A lysine stands out from an exposed β-strand of the target, a YkgJ family cysteine cluster protein from a Xanthomonadales bacterium, placing a positive charge among largely nonpolar neighbors. An 88-residue minibinder lays one of its own strands alongside. Every structure and outcome described here is a prediction, and none rests on a binding measurement.

Target sequence: MTERKCFPCNACCQGWMISSVVEMAPGKPCQHCISEGCAIYPDRPRIPCQIYRCAWLREDGGLPEDFRPDICGAIVSLGRVWNGWTVIRATPTGAEIPGATLDWIKAYAVRLNTPLMIQQNLVEDGQYGAAKILGYGPPEFVAAVRNAINVDDIIKL

Starting binder: QTIDISPFPNLKVRVIRVAKKREDYVVLRVEMKDGLSFAIVMTEDRVFAYIFGEDSDFSASFERTVRKIRRILRENVRELFRELQRMR

Backbone model:
Amino acid sequence: MTERKCFPCNACCQGWMISSVVEMAPGKPCQHCISEGCAIYPDRPRIPCQIYRCAWLREDGGLPEDFRPDICGAIVSLGRVWNGWTVIRATPTGAEIPGATLDWIKAYAVRLNTPLMIQQNLVEDGQYGAAKILGYGPPEFVAAVRNAINVDDIIKL
Amino acid sequence: QTIDISPFPNLKVRVIRVAKKREDYVVLRVEMKDGLSFAIVMTEDRVFAYIFGEDSDFSASFERTVRKIRRILRENVRELFRELQRMR
Repeated sequence: MTERKCFPCNACCQGWMISSVVEMAPGKPCQHCISEGCAIYPDRPRIPCQIYRCAWLREDGGLPEDFRPDICGAIVSLGRVWNGWTVIRATPTGAEIPGATLDWIKAYAVRLNTPLMIQQNLVEDGQYGAAKILGYGPPEFVAAVRNAINVDDIIKL
Repeated sequence: QTIDISPFPNLKVRVIRVAKKREDYVVLRVEMKDGLSFAIVMTEDRVFAYIFGEDSDFSASFERTVRKIRRILRENVRELFRELQRMR
């Protein structure tokens, strides 16, 4: 019944998630990112770092022990909103989410009756400048993703 | 509102439309002649490209074209962004 802690996971600091506050993006890890996590963990900025809790860390997330992001290859987020949809978000901790991890997350999204949105951030010339946004769920959600022009919620961190 | 596509003559762009304007960014919809499309988010000094769909929708050739269009837009982003904010 031990409460989960991020240590030694450093996936959120490695730039797979984007923040102008701590100046991290794909290809540019946060300056405080070390191999065991965040070097300033107790003193992290409240926004975004202390407020953000990945689904693995959350008590209500229901992810297995081996779905810590640095182990499974994905950061899963709950309670995100995109284009009026409440979605589960997943971001790879690499070029792509490993196949077994992705299959599990898709099944997880079905169990939660919630659409899944994958954001694969792409680095070009050492800088974040592109992403593929992949949608899974009901046909109307998939169609909305294919025809999306609303990027407000995607570019926010 | 549309954007002059003469800078992209060999990239098979059909039309670039302004989809959304905000004080500090604009969203462009790029429509390709083959029916594929993608979004560009442009600020005064940055250009981002977003491809939406399922992974099977996209070829390496399409992704390379998206990157080329992003780079062309980035070369004059400050002037283009300011020009777009003045247009109606």

The lysine is the target's K132. In the starting model, binder residues 49 to 53 form backbone hydrogen bonds with the target from G129 to G135. The binder's sheet covers a hydrophobic patch around target I133 and V151, with salt bridges to target E124, K132, R146 and D152 at the margins. Each design modifies the incumbent, the best binder so far.

The first design, combining A49Q, G53Q and R70T, yields a binder predicted to grip the target less firmly than the starting one. Q49 preserves the strand pairing, but Q53, in the loop just beyond, loses glycine's backbone hydrogen bonds to target I133 and G135. On the binder's helix, T70 gives up arginine's links to target E124 and G129. Either loss could matter, and their effects cannot be separated.

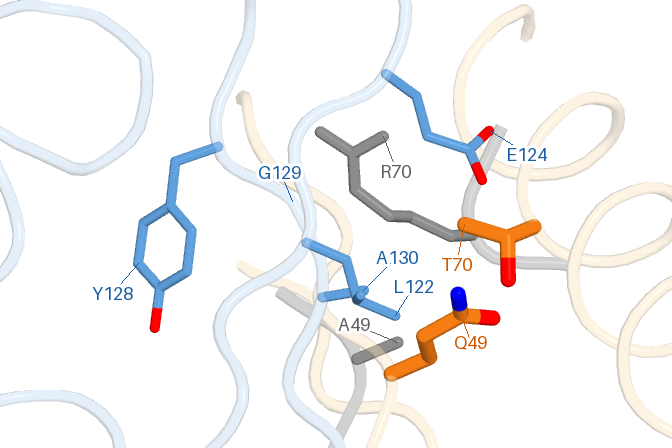
A49Q and R70T near target E124, G129 and A130, with old side chains gray, new ones orange and target residues blue. In every panel, a dashed line is a polar contact in that particular model; the text counts only contacts that most of the models share.

F52V, on the pairing strand, appears to compromise binding in the model. Phenylalanine reaches into the patch formed by target I133, V145, A148, V151 and I154. Valine keeps only V145 of these, meeting R146 and I149 instead, and is probably too small to fill the space.

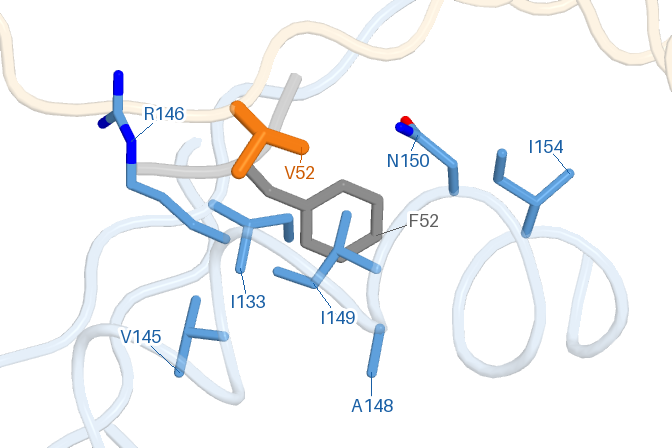
F52V among target I133, V145, A148 and I154.

With R67Y, on the helix, the predicted grip neither tightens nor loosens appreciably. Arginine's salt bridge to target E124 gives way to a ring lying against target L122, E124 and A130. The added surface contact may offset the lost charge pair, but the incumbent stays.

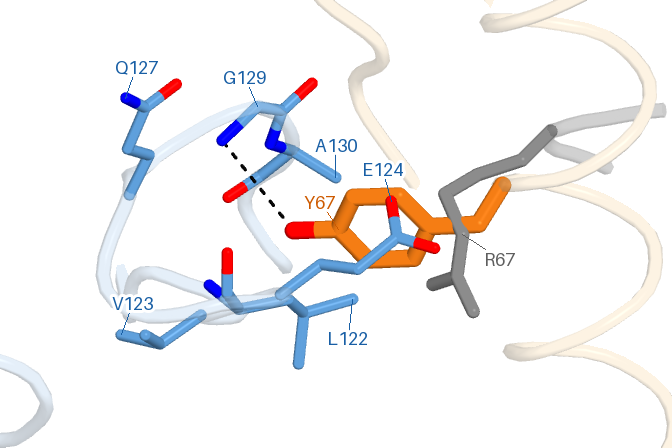
R67Y beside target L122, E124 and A130.

Following F52W, the modelled complex shows impaired binding. Tryptophan retains target I133, V145 and A148 but, like valine, trades V151 and I154 for R146 and I149. With both a smaller and a larger residue faring worse, the patch seems to select for shape as well as hydrophobicity.

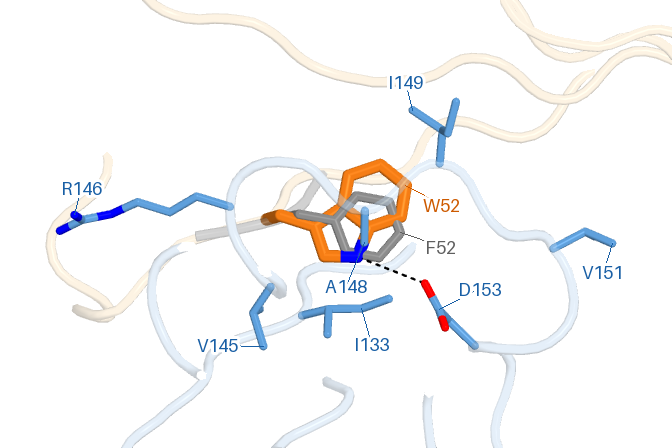
F52W among target I133, V145, R146 and I149.

Given V41Y, in the binder's third strand, predicted binding rises. Valine touches target V151, whereas the longer tyrosine reaches I155, plausibly extending the hydrophobic interface. Elsewhere, binder R17 replaces K20 as the salt-bridge partner of target D152, and binder R70 loses its polar links. This design becomes the incumbent.

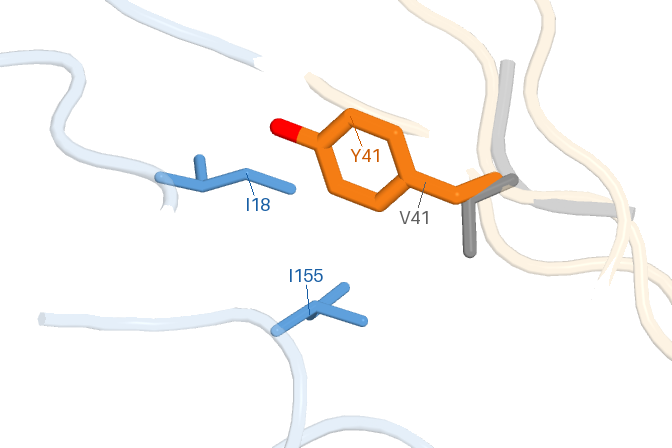
V41Y near target I18 and I155, with the old binder superimposed on the new pose.

Combining Y41F, I51N and R70Q yields a binder expected to hold less firmly than the incumbent. F41 returns from target I155 to V151. N51 maintains the strand pairing but no longer rests against target K132, while Q70 hydrogen-bonds to the backbone of target G129. Lost nonpolar contact is a possible cause, though no single substitution can be blamed.

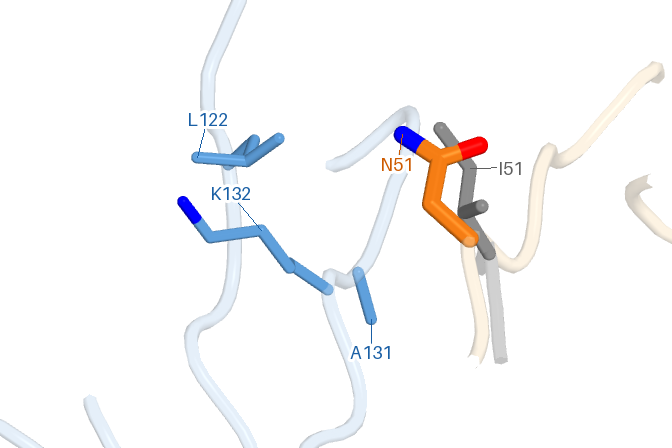
I51N near target L122, A131 and K132.

E63I, on the helix, appears to boost computed binding greatly. Glutamate forms a salt bridge with target K132, whereas isoleucine merely grazes target L122. Binder K20 also regains target D152, and binder D24 finds a hydrogen bond to target S20. These contacts hardly explain so large a gain. One possibility is that glutamate is costly to desolvate here, and dispensable because binder D55 already pairs with the lysine. E63I is carried forward.

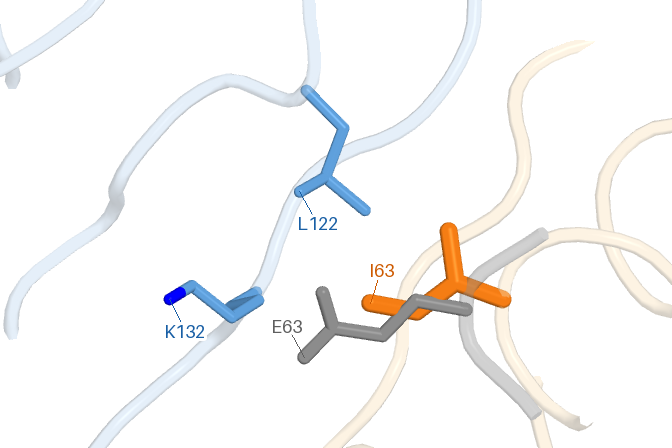
E63I near target L122 and K132.

With K20D, Y25R and E54W together, the modelled grip is about the same. In the first strand, D20 brings a like charge close to target D152. In the second, R25 forms a salt bridge with that aspartate but approaches the positive target K156. In the loop, W54 lies against target R146 without glutamate's salt bridge. Binder R22 also engages D152, so gains and losses may cancel. None of these substitutions is kept.

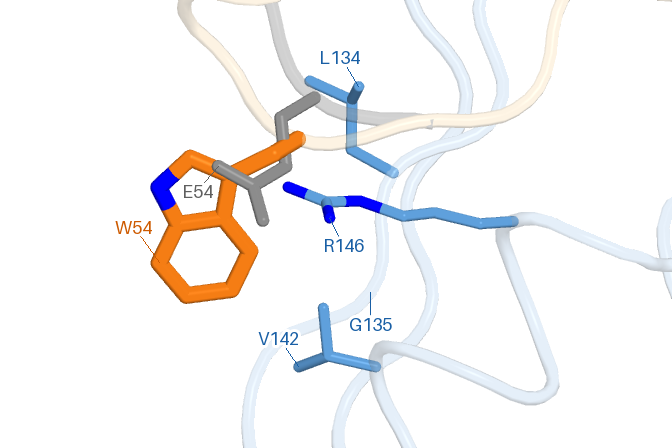
E54W near target L134, V142 and R146.

Following K20H, D55E and S56K, the complex shows improved binding in the prediction. H20 replaces lysine's salt bridge to target D152 with a hydrogen bond, while binder R22 supplies a charge pair. In the loop, E55 keeps the bridge to target K132 and, being longer than aspartate, also touches target L134. Position 56 has no lasting contact before or after. The credit belongs to the group, and all three enter the incumbent.

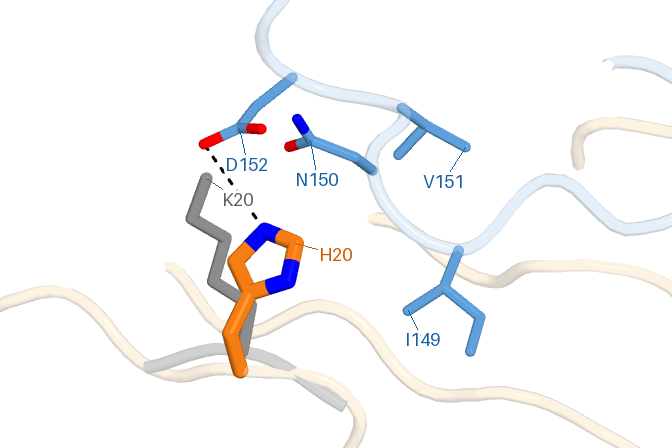
K20H beside target V151 and D152.

Given A19K, in the first strand, predicted binding drops. Alanine only brushes target I149, and lysine finds no stable partner. Nearby, binder R22, D24 and Y25 lose polar links to target D152, S20 and K156, respectively, which suggests an indirect disturbance of this edge of the interface.

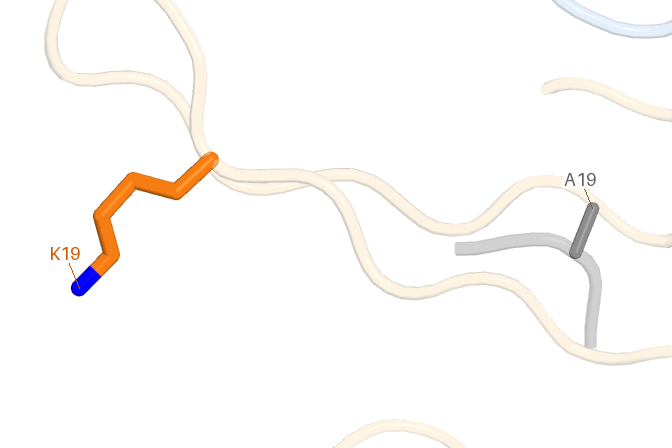
A19K, with the old binder superimposed on the new pose and no target residue close enough to draw.

R70K yields a binder with a weaker predicted grip than the incumbent's. Lysine keeps arginine's contacts with target G129 and adds a salt bridge to target E124, but binder R71 loses its own bridge to that glutamate. The new pair may simply displace an existing one, and binder E55 also slips off target L134.

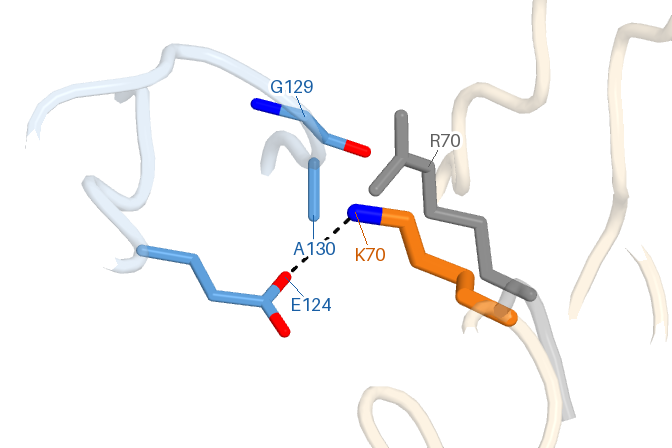
R70K beside target E124 and G129.

V47F, on the pairing strand, appears to compromise binding severely in the model. Both side chains make only glancing contact with target G129, so the contacts do not explain the result. The bulky ring might strain the binder's own core.

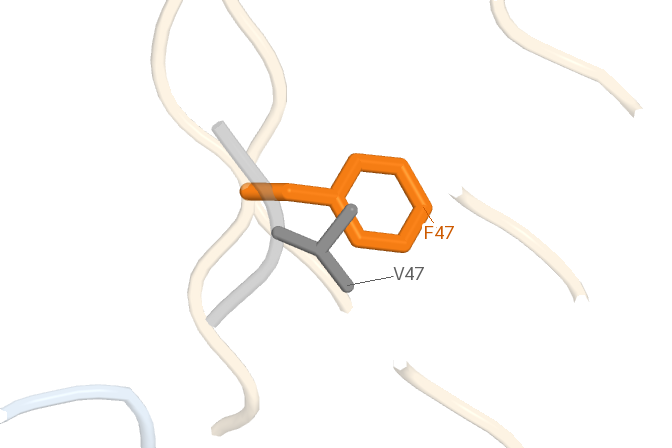
V47F, with no target residue close enough to draw.

With E55I, the computed grip loosens. Isoleucine preserves the loop's contact with target L134 but cannot form a salt bridge with target K132. Since binder position 63 is no longer acidic, the lysine is probably left without a countercharge.

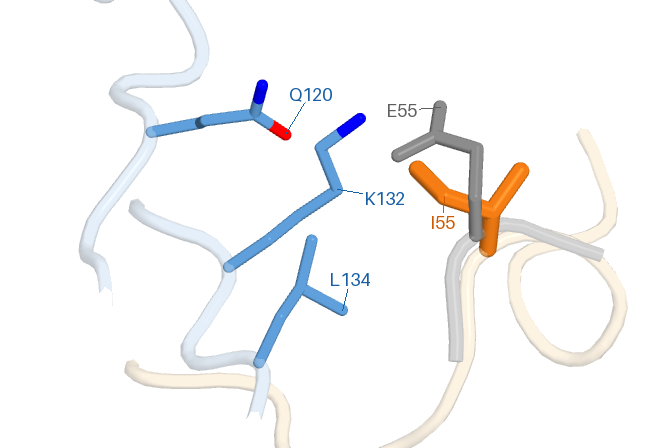
E55I near target K132 and L134.

Following A49F, the complex shows sharply impaired binding in the prediction. Phenylalanine retains alanine's backbone bonds to target G129 and A131 and its contact with A130. Farther off, binder R22 and Y25 lose their polar links to target D152, and D24 loses target S20. A large side chain within the paired strand may shift how the whole binder sits.

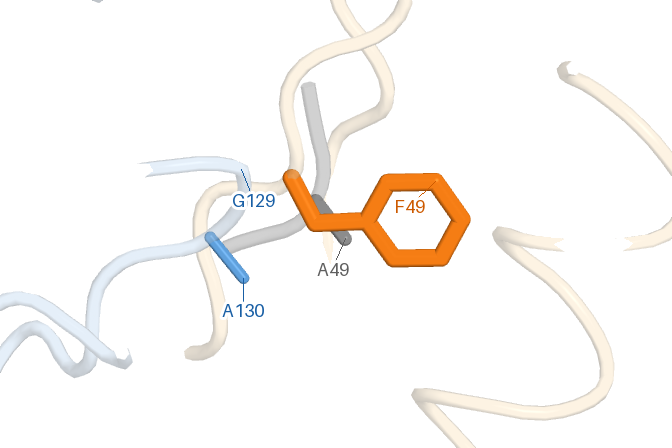
A49F beside target G129 and A130.

Given E55L, predicted binding drops steeply. Leucine lies against target K132 without balancing its charge, and neither it nor binder F58 now touches target L134. Both aliphatic replacements at position 55 lose the salt bridge, and the further loss of L134 may explain why leucine fares worse.

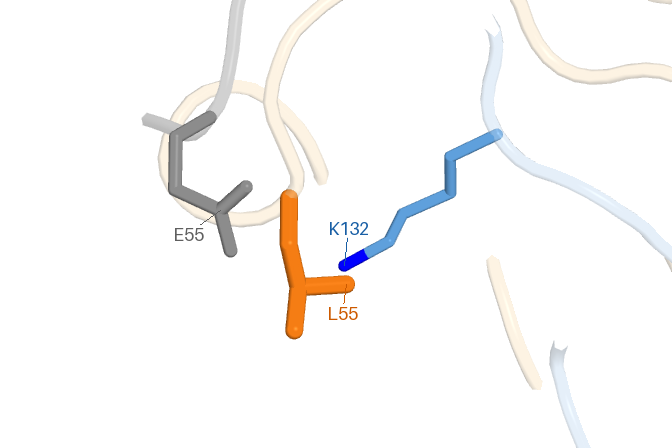
E55L beside target K132, with the old binder superimposed on the new pose.

The best design overall carries K20H, V41Y, D55E, S56K and E63I. It has a confidently modelled interface and is predicted to bind far better than the starting binder.

Final binder: QTIDISPFPNLKVRVIRVAHKREDYVVLRVEMKDGLSFAIYMTEDRVFAYIFGEEKDFSASFIRTVRKIRRILRENVRELFRELQRMR

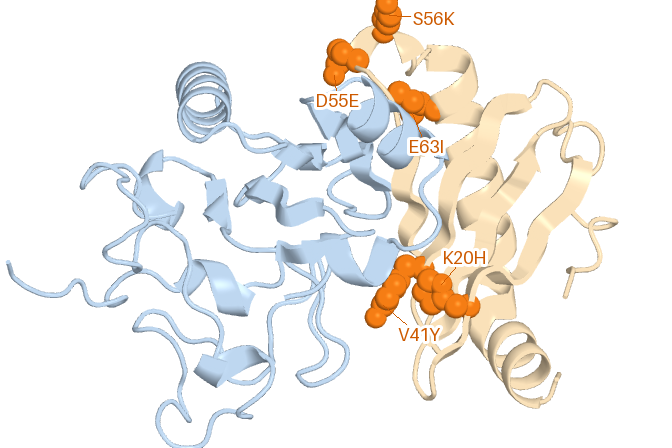
The final complex, with the target pale blue, the binder pale orange and side chains that differ from the start as orange spheres.

The predictions favor a binder that pairs its strand with target G129 to I133 and covers the adjoining hydrophobic patch. On the binder, they prefer phenylalanine at 52 to valine or tryptophan, and a tyrosine at 41 that reaches target I155 and I18. Target K132 appears best served by an acid at binder position 55, with isoleucine rather than another glutamate at 63, near target L122. At the margins, binder H20, R22 and Y25 offer polar partners to target D152, though their individual worth is uncertain. Near target E124 and G129, arginine is preferred to lysine at binder position 70, while 67 accepts arginine or tyrosine. The predictions disfavor lysine at 19, aliphatic residues at 55 and, especially, bulky rings at 47 and 49, where the small valine and alanine fare much better.